# Reshaping a minibinder against ribonuclease VapC

Our target is ribonuclease VapC from Comamonadaceae.

Here is its sequence: MSVKYLLDTNTLIYAQKRQGQCLPRIAQHPSEGLVWSVVSLQELAFGMGKSAYPERMKAYLEALKHLYALLNFDGACAERAGQLRAQLALQGTPIGPYDLQIAATALVHGLTLVSRNTREFARVPGLLFEDWYE

And here is the minibinder we start from: MSDEDAAEVFAAFARGKGMSEEEIERRREAFRKVIEKYELSDEEVGALLLAILFGDIEELEEAEKDEEAIREFLREAAEKFR

Computed backbone of the complex, before any changes:
């Protein structure tokens, strides 16, 4: 049984663009060990609407949907995100709303979050994270 | 992103799903032949990318020999992965 990873939006963008080591690291893992979030799907769909090559982006999204489990942002995630938001506000260290939702999802599911944004995610108590860009 | 860059992303996905390097190279070659022989729309390139990852390689290799056949193959692939 292997550790499961939640890929954040920018990690998926870096992989698509073949920037850094994200794509090689993704390729090293069996598909069952990697998941992504509807939060990232929303952001990538926005990027598709702005793309010069929307059908290639559509193909990328379809590949992701077929290969990796796509996690919903359900009630458990929402409750955990609210709790985390309050905690970070009391600390005076808020994070972006999409990052908050992705971090909450990782916490609810006991996943290691893959993100280059390590400075922000270091603020999140109990969150395991790795940077696959370097 | 170039056609070759996109193909490499999809080859990495194939590797992640356990496809052998020999099979990946076979699919790279099929992709190269189609894009070098025919001018493809963005939709057709997207369909081809999904076909090299999920499709029947023998059917693709046979279809690429004839323009009408490959365009029909790609239309069917696009519908399948909608």
């Amino acid at each position: 049984m292997s550790v499961k990873y939640l890929l954040d939006t920018n990690t998926l963008i870096y992989a698509q663009k073949r920037q850094g080591q994200c794509l090689p690291r993704i390729a090293q893992h069996p598909s069952e060990g990697l998941v992504w979030s509807v939060v990232s799907l929303q952001e990538l769909a926005f990027g598709m609407g702005k793309s010069a090559y929307p059908e290639r982006m559509k193909a990328y999204l379809e590949a992701l949907k077929h290969l990796y489990a796509l996690l919903n942002f359900d009630g458990a995630c929402a409750e955990r995100a609210g709790q985390l938001r309050a905690q970070l506000a009391l600390q005076g260290t808020p994070i972006g709303p999409y990052d908050l939702q992705i971090a909450a999802t990782a916490l609810v599911h006991g996943l290691t979050l893959v993100s280059r944004n390590t400075r922000e995610f270091a603020r999140v108590p109990g969150l395991l994270f790795e940077d696959w860009y370097e | 992103m170039s056609d070759e860059d996109a193909a490499e992303v999809f080859a990495a996905f194939a590797r992640g799903k356990g496809m052998s390097e020999e099979e990946i190279e076979r699919r790279r070659e099929a992709f190269r032949k189609v894009i070098e022989k025919y001018e493809l729309s963005d939709e057709e390139v997207g369909a081809l990318l999904l076909a090299i990852l999920f499709g029947d390689i023998e059917e693709l290799e046979e279809a690429e020999k004839d323009e009408e056949a490959i365009r029909e193959f790609l239309r069917e692939a696009a519908e399948k992965f909608r």

Every structure and outcome we discuss is a computed prediction, with no binding measurement behind it.

## Design 1: S2T

We begin with S2T, in the binder's opening loop, where serine only grazes the target's R56. What S2T produces, in the prediction, is essentially unaltered binding, so the starting sequence remains our baseline. Threonine brushes R56 just as lightly, and its extra methyl group apparently finds little to do.

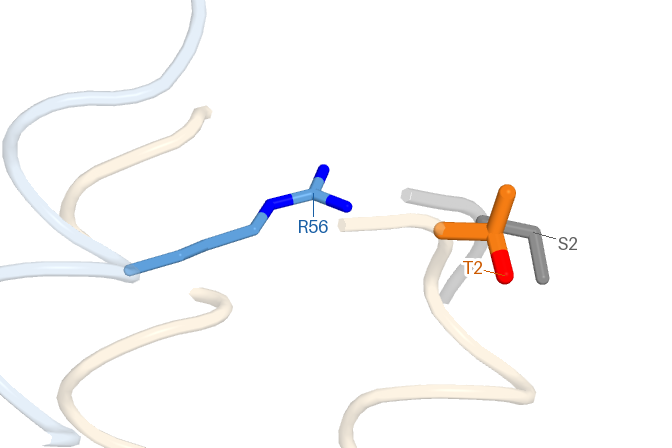
Here is S2T beside the target's R56, with the old side chain in gray, the new one in orange and target residues in blue. These views use one predicted model apiece and draw its polar contacts as dashes; the discussion ignores those that don't recur across predictions.

## Design 2: S20P

Next comes S20P, at a binder loop position that makes no lasting contact with the target. With S20P, the modelled association seems to improve, and the change enters the baseline. Proline makes no lasting contact either, so the interface offers no explanation. Perhaps its ring, which restricts the backbone, steadies the loop in a useful shape.

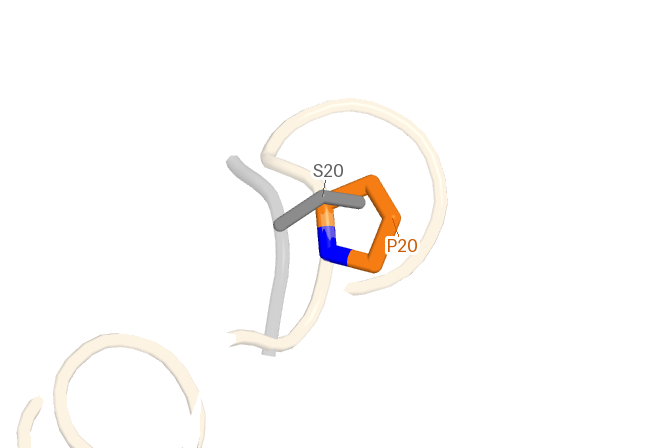
This is S20P, with no target residue near enough to draw.

## Design 3: A6F

Now we move into the binder's first helix for A6F, replacing an alanine that has no steady hold on the target. The A6F variant is predicted to gain affinity, and we carry it forward. Phenylalanine lies against the target's R56, while the binder's L49 also reaches R56 and its M1 meets the target's K17. Arginine offers a hydrocarbon stem and a flat face as well as a charge, and the ring probably takes advantage of that surface.

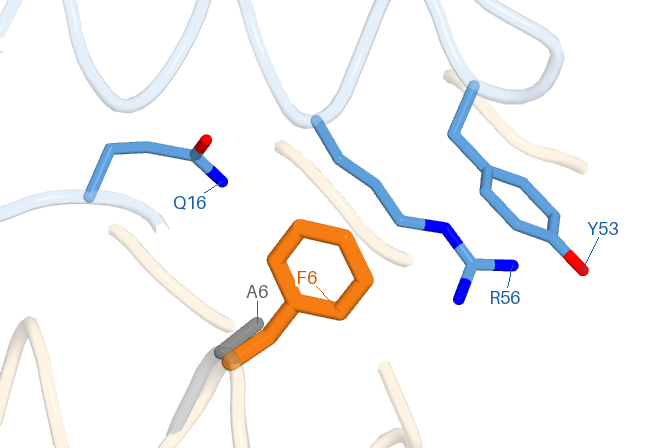
We see A6F among the target's Q16, Y53 and R56.

## Design 4: F10R

One turn along, F10R replaces a phenylalanine that rests on the target's A59, Y60 and A63. What this produces is far weaker predicted binding, and the baseline keeps F10. The variant cannot be placed on the target with confidence, so we have no new contacts to trust. The likely trouble is that we have taken a ring off a largely nonpolar patch and offered it a charge instead.

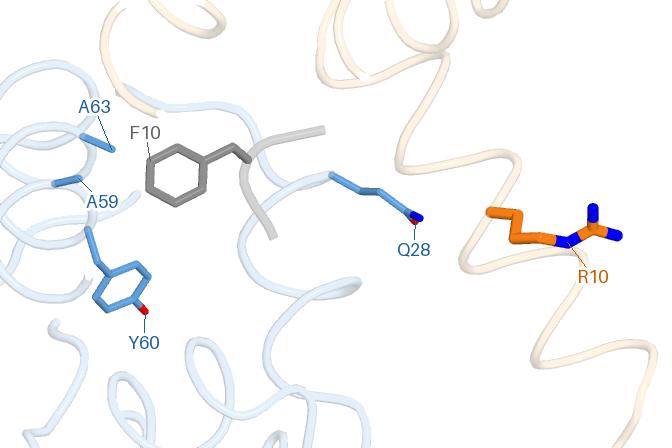
F10R is laid onto the baseline's pose, with the target's Q28, A59, Y60 and A63.

## Design 5: F54M

Over in the binder's third helix, F54M exchanges a ring that touches the target's A63 and H66 for a flexible chain. With F54M, the computed association seems to hold, and the baseline stays as it is. Methionine keeps H66 but lets go of A63, which the binder's F13 and L53 now touch. Those neighbors may be making up the difference.

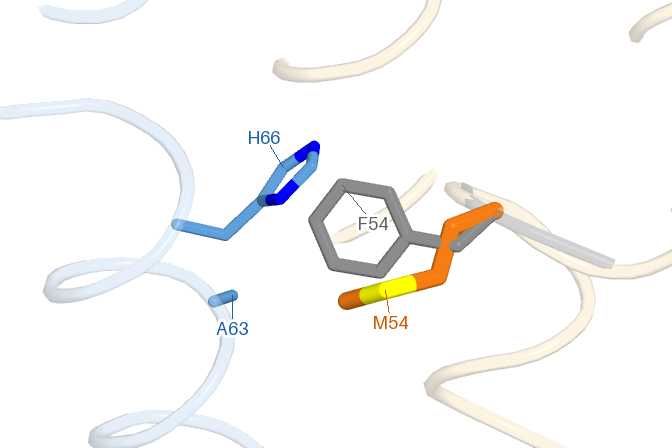
F54M appears alongside the target's A63 and H66.

## Design 6: L49F

Staying on that helix, we come to L49F, where leucine leans on the target's R56. The L49F variant is expected to gain affinity, and it becomes the baseline. The new ring settles on the target's A59 and A63, whose small side chains plausibly leave room for it.

Notice that the surroundings adjust too. The binder's F6 takes over contact with A59 from F10, and its V9 leaves the target's R18. Its M1 trades the target's K17 for Y60 and a backbone hydrogen bond to R56. The benefit may therefore extend beyond the ring itself.

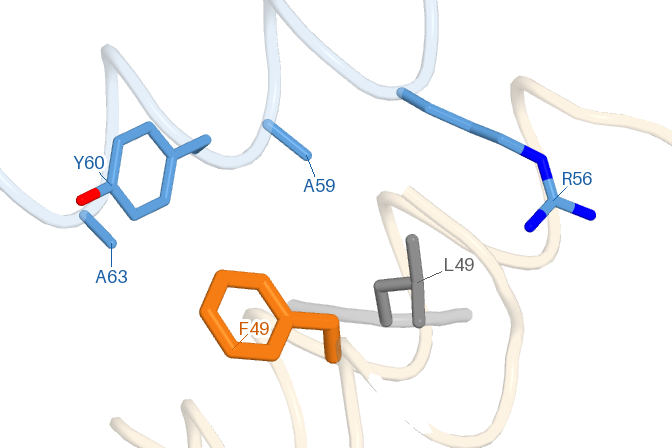
Here is L49F with the target's R56, A59, Y60 and A63.

## Design 7: E8L

Back on the first helix, E8L replaces a glutamate lying against the target's R18. The predicted result is much the same binding, so we keep the glutamate. Leucine also lies against R18, while the binder's F13 loses touch with the target's Y68. This suggests that a negative charge at position 8 is dispensable, even beside an arginine.

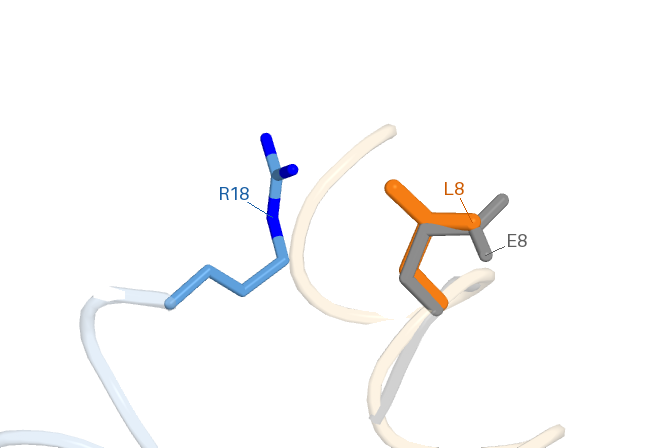
E8L is drawn next to the target's R18.

## Design 8: G46M

G46M adds a side chain in the third helix, where glycine just skims the target's A59. With G46M, the modelled association seems to deteriorate sharply, and we leave the change behind. Methionine does reach the target's K58 and A59, and the binder's F81 finds the target's H66. However, the binder's F13 and E43 part from the target's L64 and E55, respectively. The added bulk may be wedging the helices out of their fit, so new contacts need not mean a better interface.

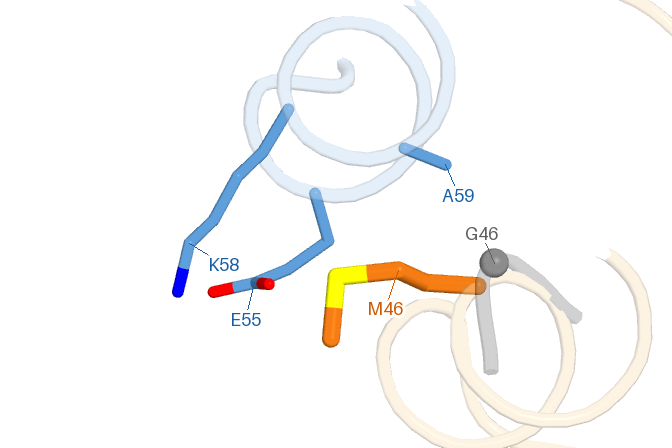
We see G46M with the target's E55, K58 and A59.

## Design 9: F6W

With F6W we return to binder position 6, where phenylalanine now covers the target's R56 and A59. The F6W variant is predicted to lose affinity, so phenylalanine stays. Tryptophan keeps R56 but swaps A59 for Y60. Although the binder's D5, V9 and D42 pick up contacts, its M1 loses both Y60 and the hydrogen bond to R56, and its F13 loses the target's L64. One reading is that alanine underfills this space, while tryptophan crowds the neighbors.

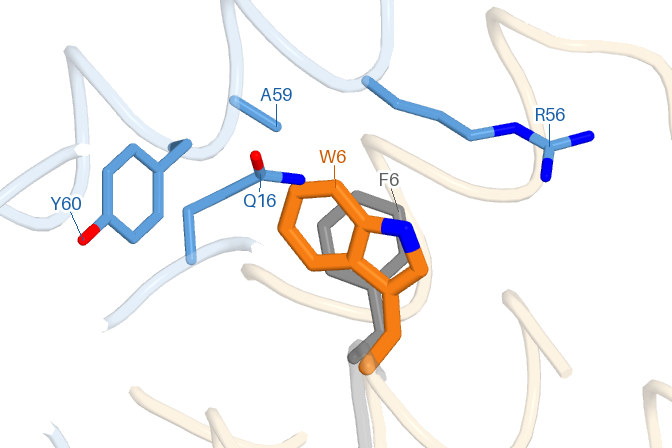
F6W is shown among the target's Q16, R56, A59 and Y60.

## Design 10: F49Y

F49Y adds a hydroxyl to the third-helix ring that sits on the target's A59 and A63. What that hydroxyl produces is much weaker computed binding, and the baseline keeps F49. Tyrosine touches the same alanines, and the only contact lost is a backbone hydrogen bond from the binder's K17 to the target's S31. That hardly explains so large an effect. Possibly the hydroxyl is buried without a partner, a cost that neither leucine nor phenylalanine would pay.

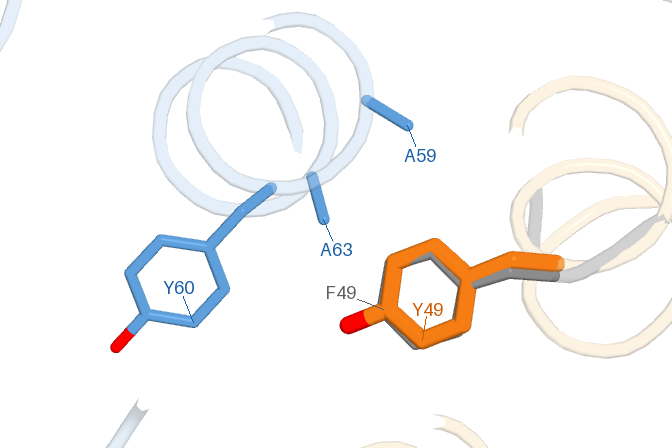
Here is F49Y beside the target's A59, Y60 and A63.

## Design 11: E4D

Early in the first helix, E4D shortens a glutamate that has only glancing contact with the target's R18. With E4D, the predicted association seems to hold, and the change is not carried forward. Aspartate is just as marginal a partner for R18. With the charge preserved and so little contact at stake, length probably matters little here.

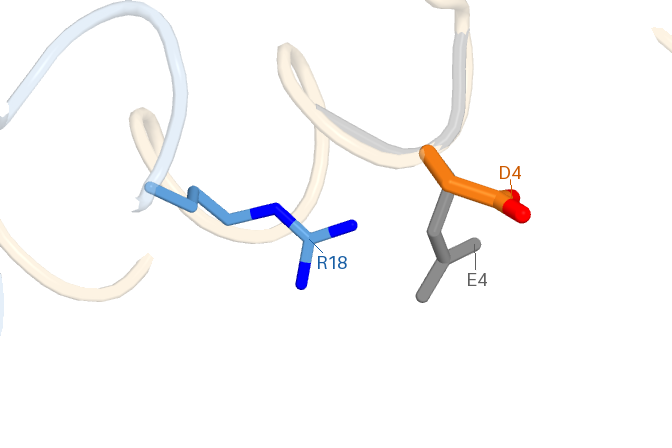
This view shows E4D and the target's R18.

## Design 12: V9I

On the same helix, V9I enlarges a valine nestled against the target's L23 and Y60. The V9I variant is expected to keep roughly the baseline's affinity, so we stay with valine. Isoleucine retains both partners and adds the target's Q16. Meanwhile, the binder's F13 slips off the target's Y68, and its R82 moves away from the target's similarly charged K58. These small shifts may simply cancel.

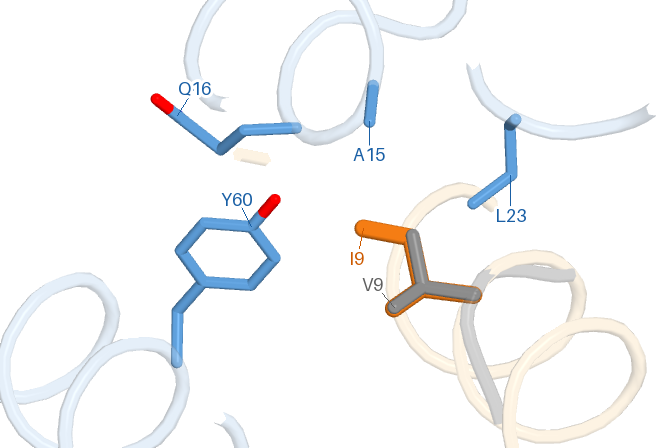
V9I appears with the target's A15, Q16, L23 and Y60.

## Design 13: E43I

Now consider E43I, in the third helix, where glutamate touches the target's E55 and brings negative charge close to negative charge. What E43I produces in the model is about the same binding, and the baseline stands. Isoleucine still touches E55, now without the repulsion. Perhaps water already screens these charges, leaving little to gain by removing one.

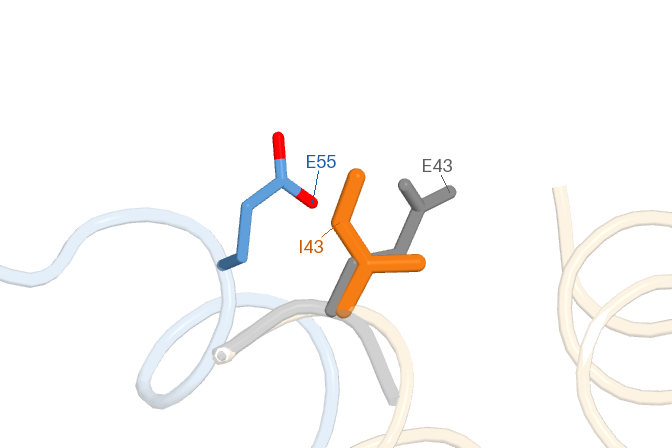
We see E43I next to the target's E55.

## Design 14: G16Y

G16Y takes us to the far end of the first helix, where glycine's backbone hydrogen-bonds with the target's S31. With G16Y, the computed association seems to deteriorate badly, and glycine stays. Tyrosine spreads over the target's P30, L34, L67 and Y68, but the bonds to S31 disappear, including the one from the binder's K17. The binder's F13 also loses the target's I26. Glycine probably permits a close backbone approach that a bulky ring prevents.

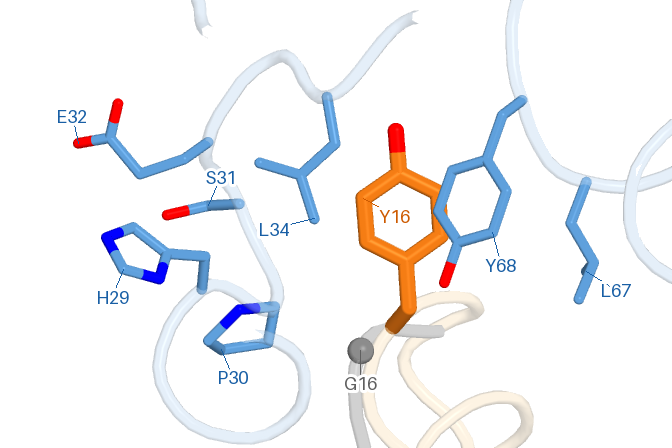
G16Y is drawn with target residues including P30, S31, L34, L67 and Y68.

## Design 15: G46P

G46P revisits the third-helix glycine that lightly brushes the target's A59. The G46P variant is predicted to lose affinity, and we set it aside. Proline presses on the target's E55 and R56, while the binder's D42 stops resting against R56 and the charge of its E43 moves away from E55. As with methionine, there seems to be too little room, and proline may also strain the helix.

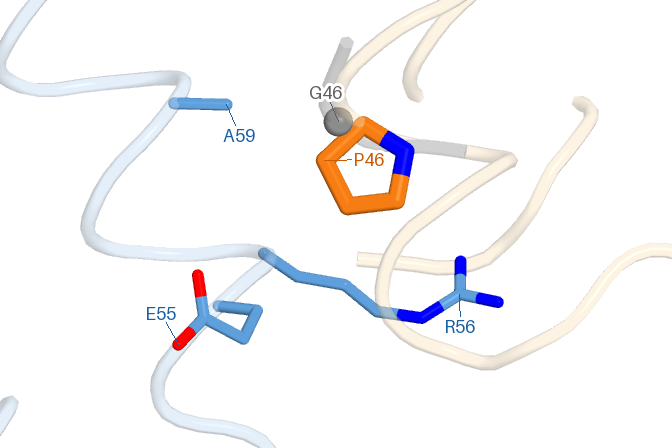
Here is G46P among the target's E55, R56 and A59.

## Design 16: D3W

At the start of the first helix, D3W replaces an aspartate that forms a salt bridge with the target's R56. What D3W produces is weaker predicted binding, so we keep the aspartate. Tryptophan finds no stable partner, and the binder's M1, F6 and F13 lose the target's Y60, A59 and L64, respectively. The salt bridge probably helps seat this end of the helix.

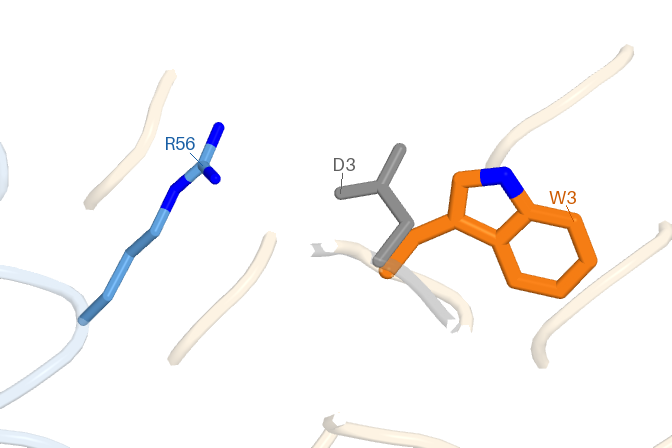
This is D3W with the target's R56.

## What this target wants from a binder

Our best design is A6F/S20P/L49F, which is predicted to bind far better than the starting minibinder.

Here is its sequence: MSDEDFAEVFAAFARGKGMPEEEIERRREAFRKVIEKYELSDEEVGALFLAILFGDIEELEEAEKDEEAIREFLREAAEKFR

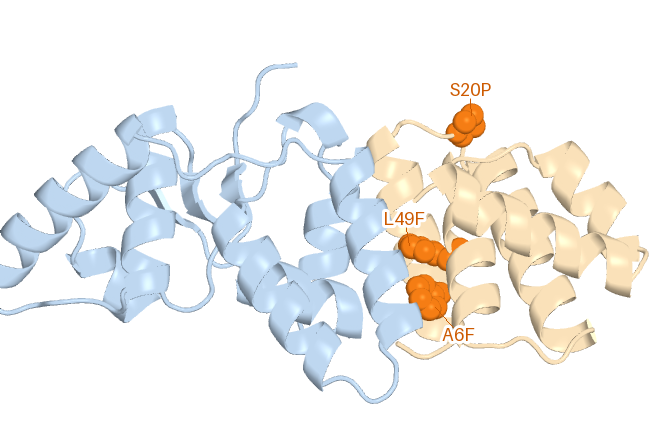
The whole complex shows the target in pale blue and the binder in pale orange, with the side chains of A6F/S20P/L49F as orange spheres.

So what do the predictions favor? At the center, they favor nonpolar side chains over the target helix running from R56 to L67. The binder's F6, F10, F13 and F49 supply that surface, supported by V9, V45, L50 and F54. Phenylalanine does best among the residues tried at positions 6, 10 and 49, whereas position 54 also accepts methionine and position 9 isoleucine.

Around that center, they favor an acid at binder position 3 to pair with the target's R56, which also forms a modelled salt bridge with the binder's D42. They favor glycine at positions 16 and 46, where the binder approaches the target's S31 and A59, and proline in the loop at position 20, away from the interface. The changes tried at binder positions 2, 4, 8 and 43 make little difference.

The predictions also tell us what to avoid in the binder: arginine at 10, a hydroxyl on the ring at 49, an oversized ring at 6, and bulk in place of those glycines or D3. A larger side chain seems to help only where the target has room for it and the chemistry matches.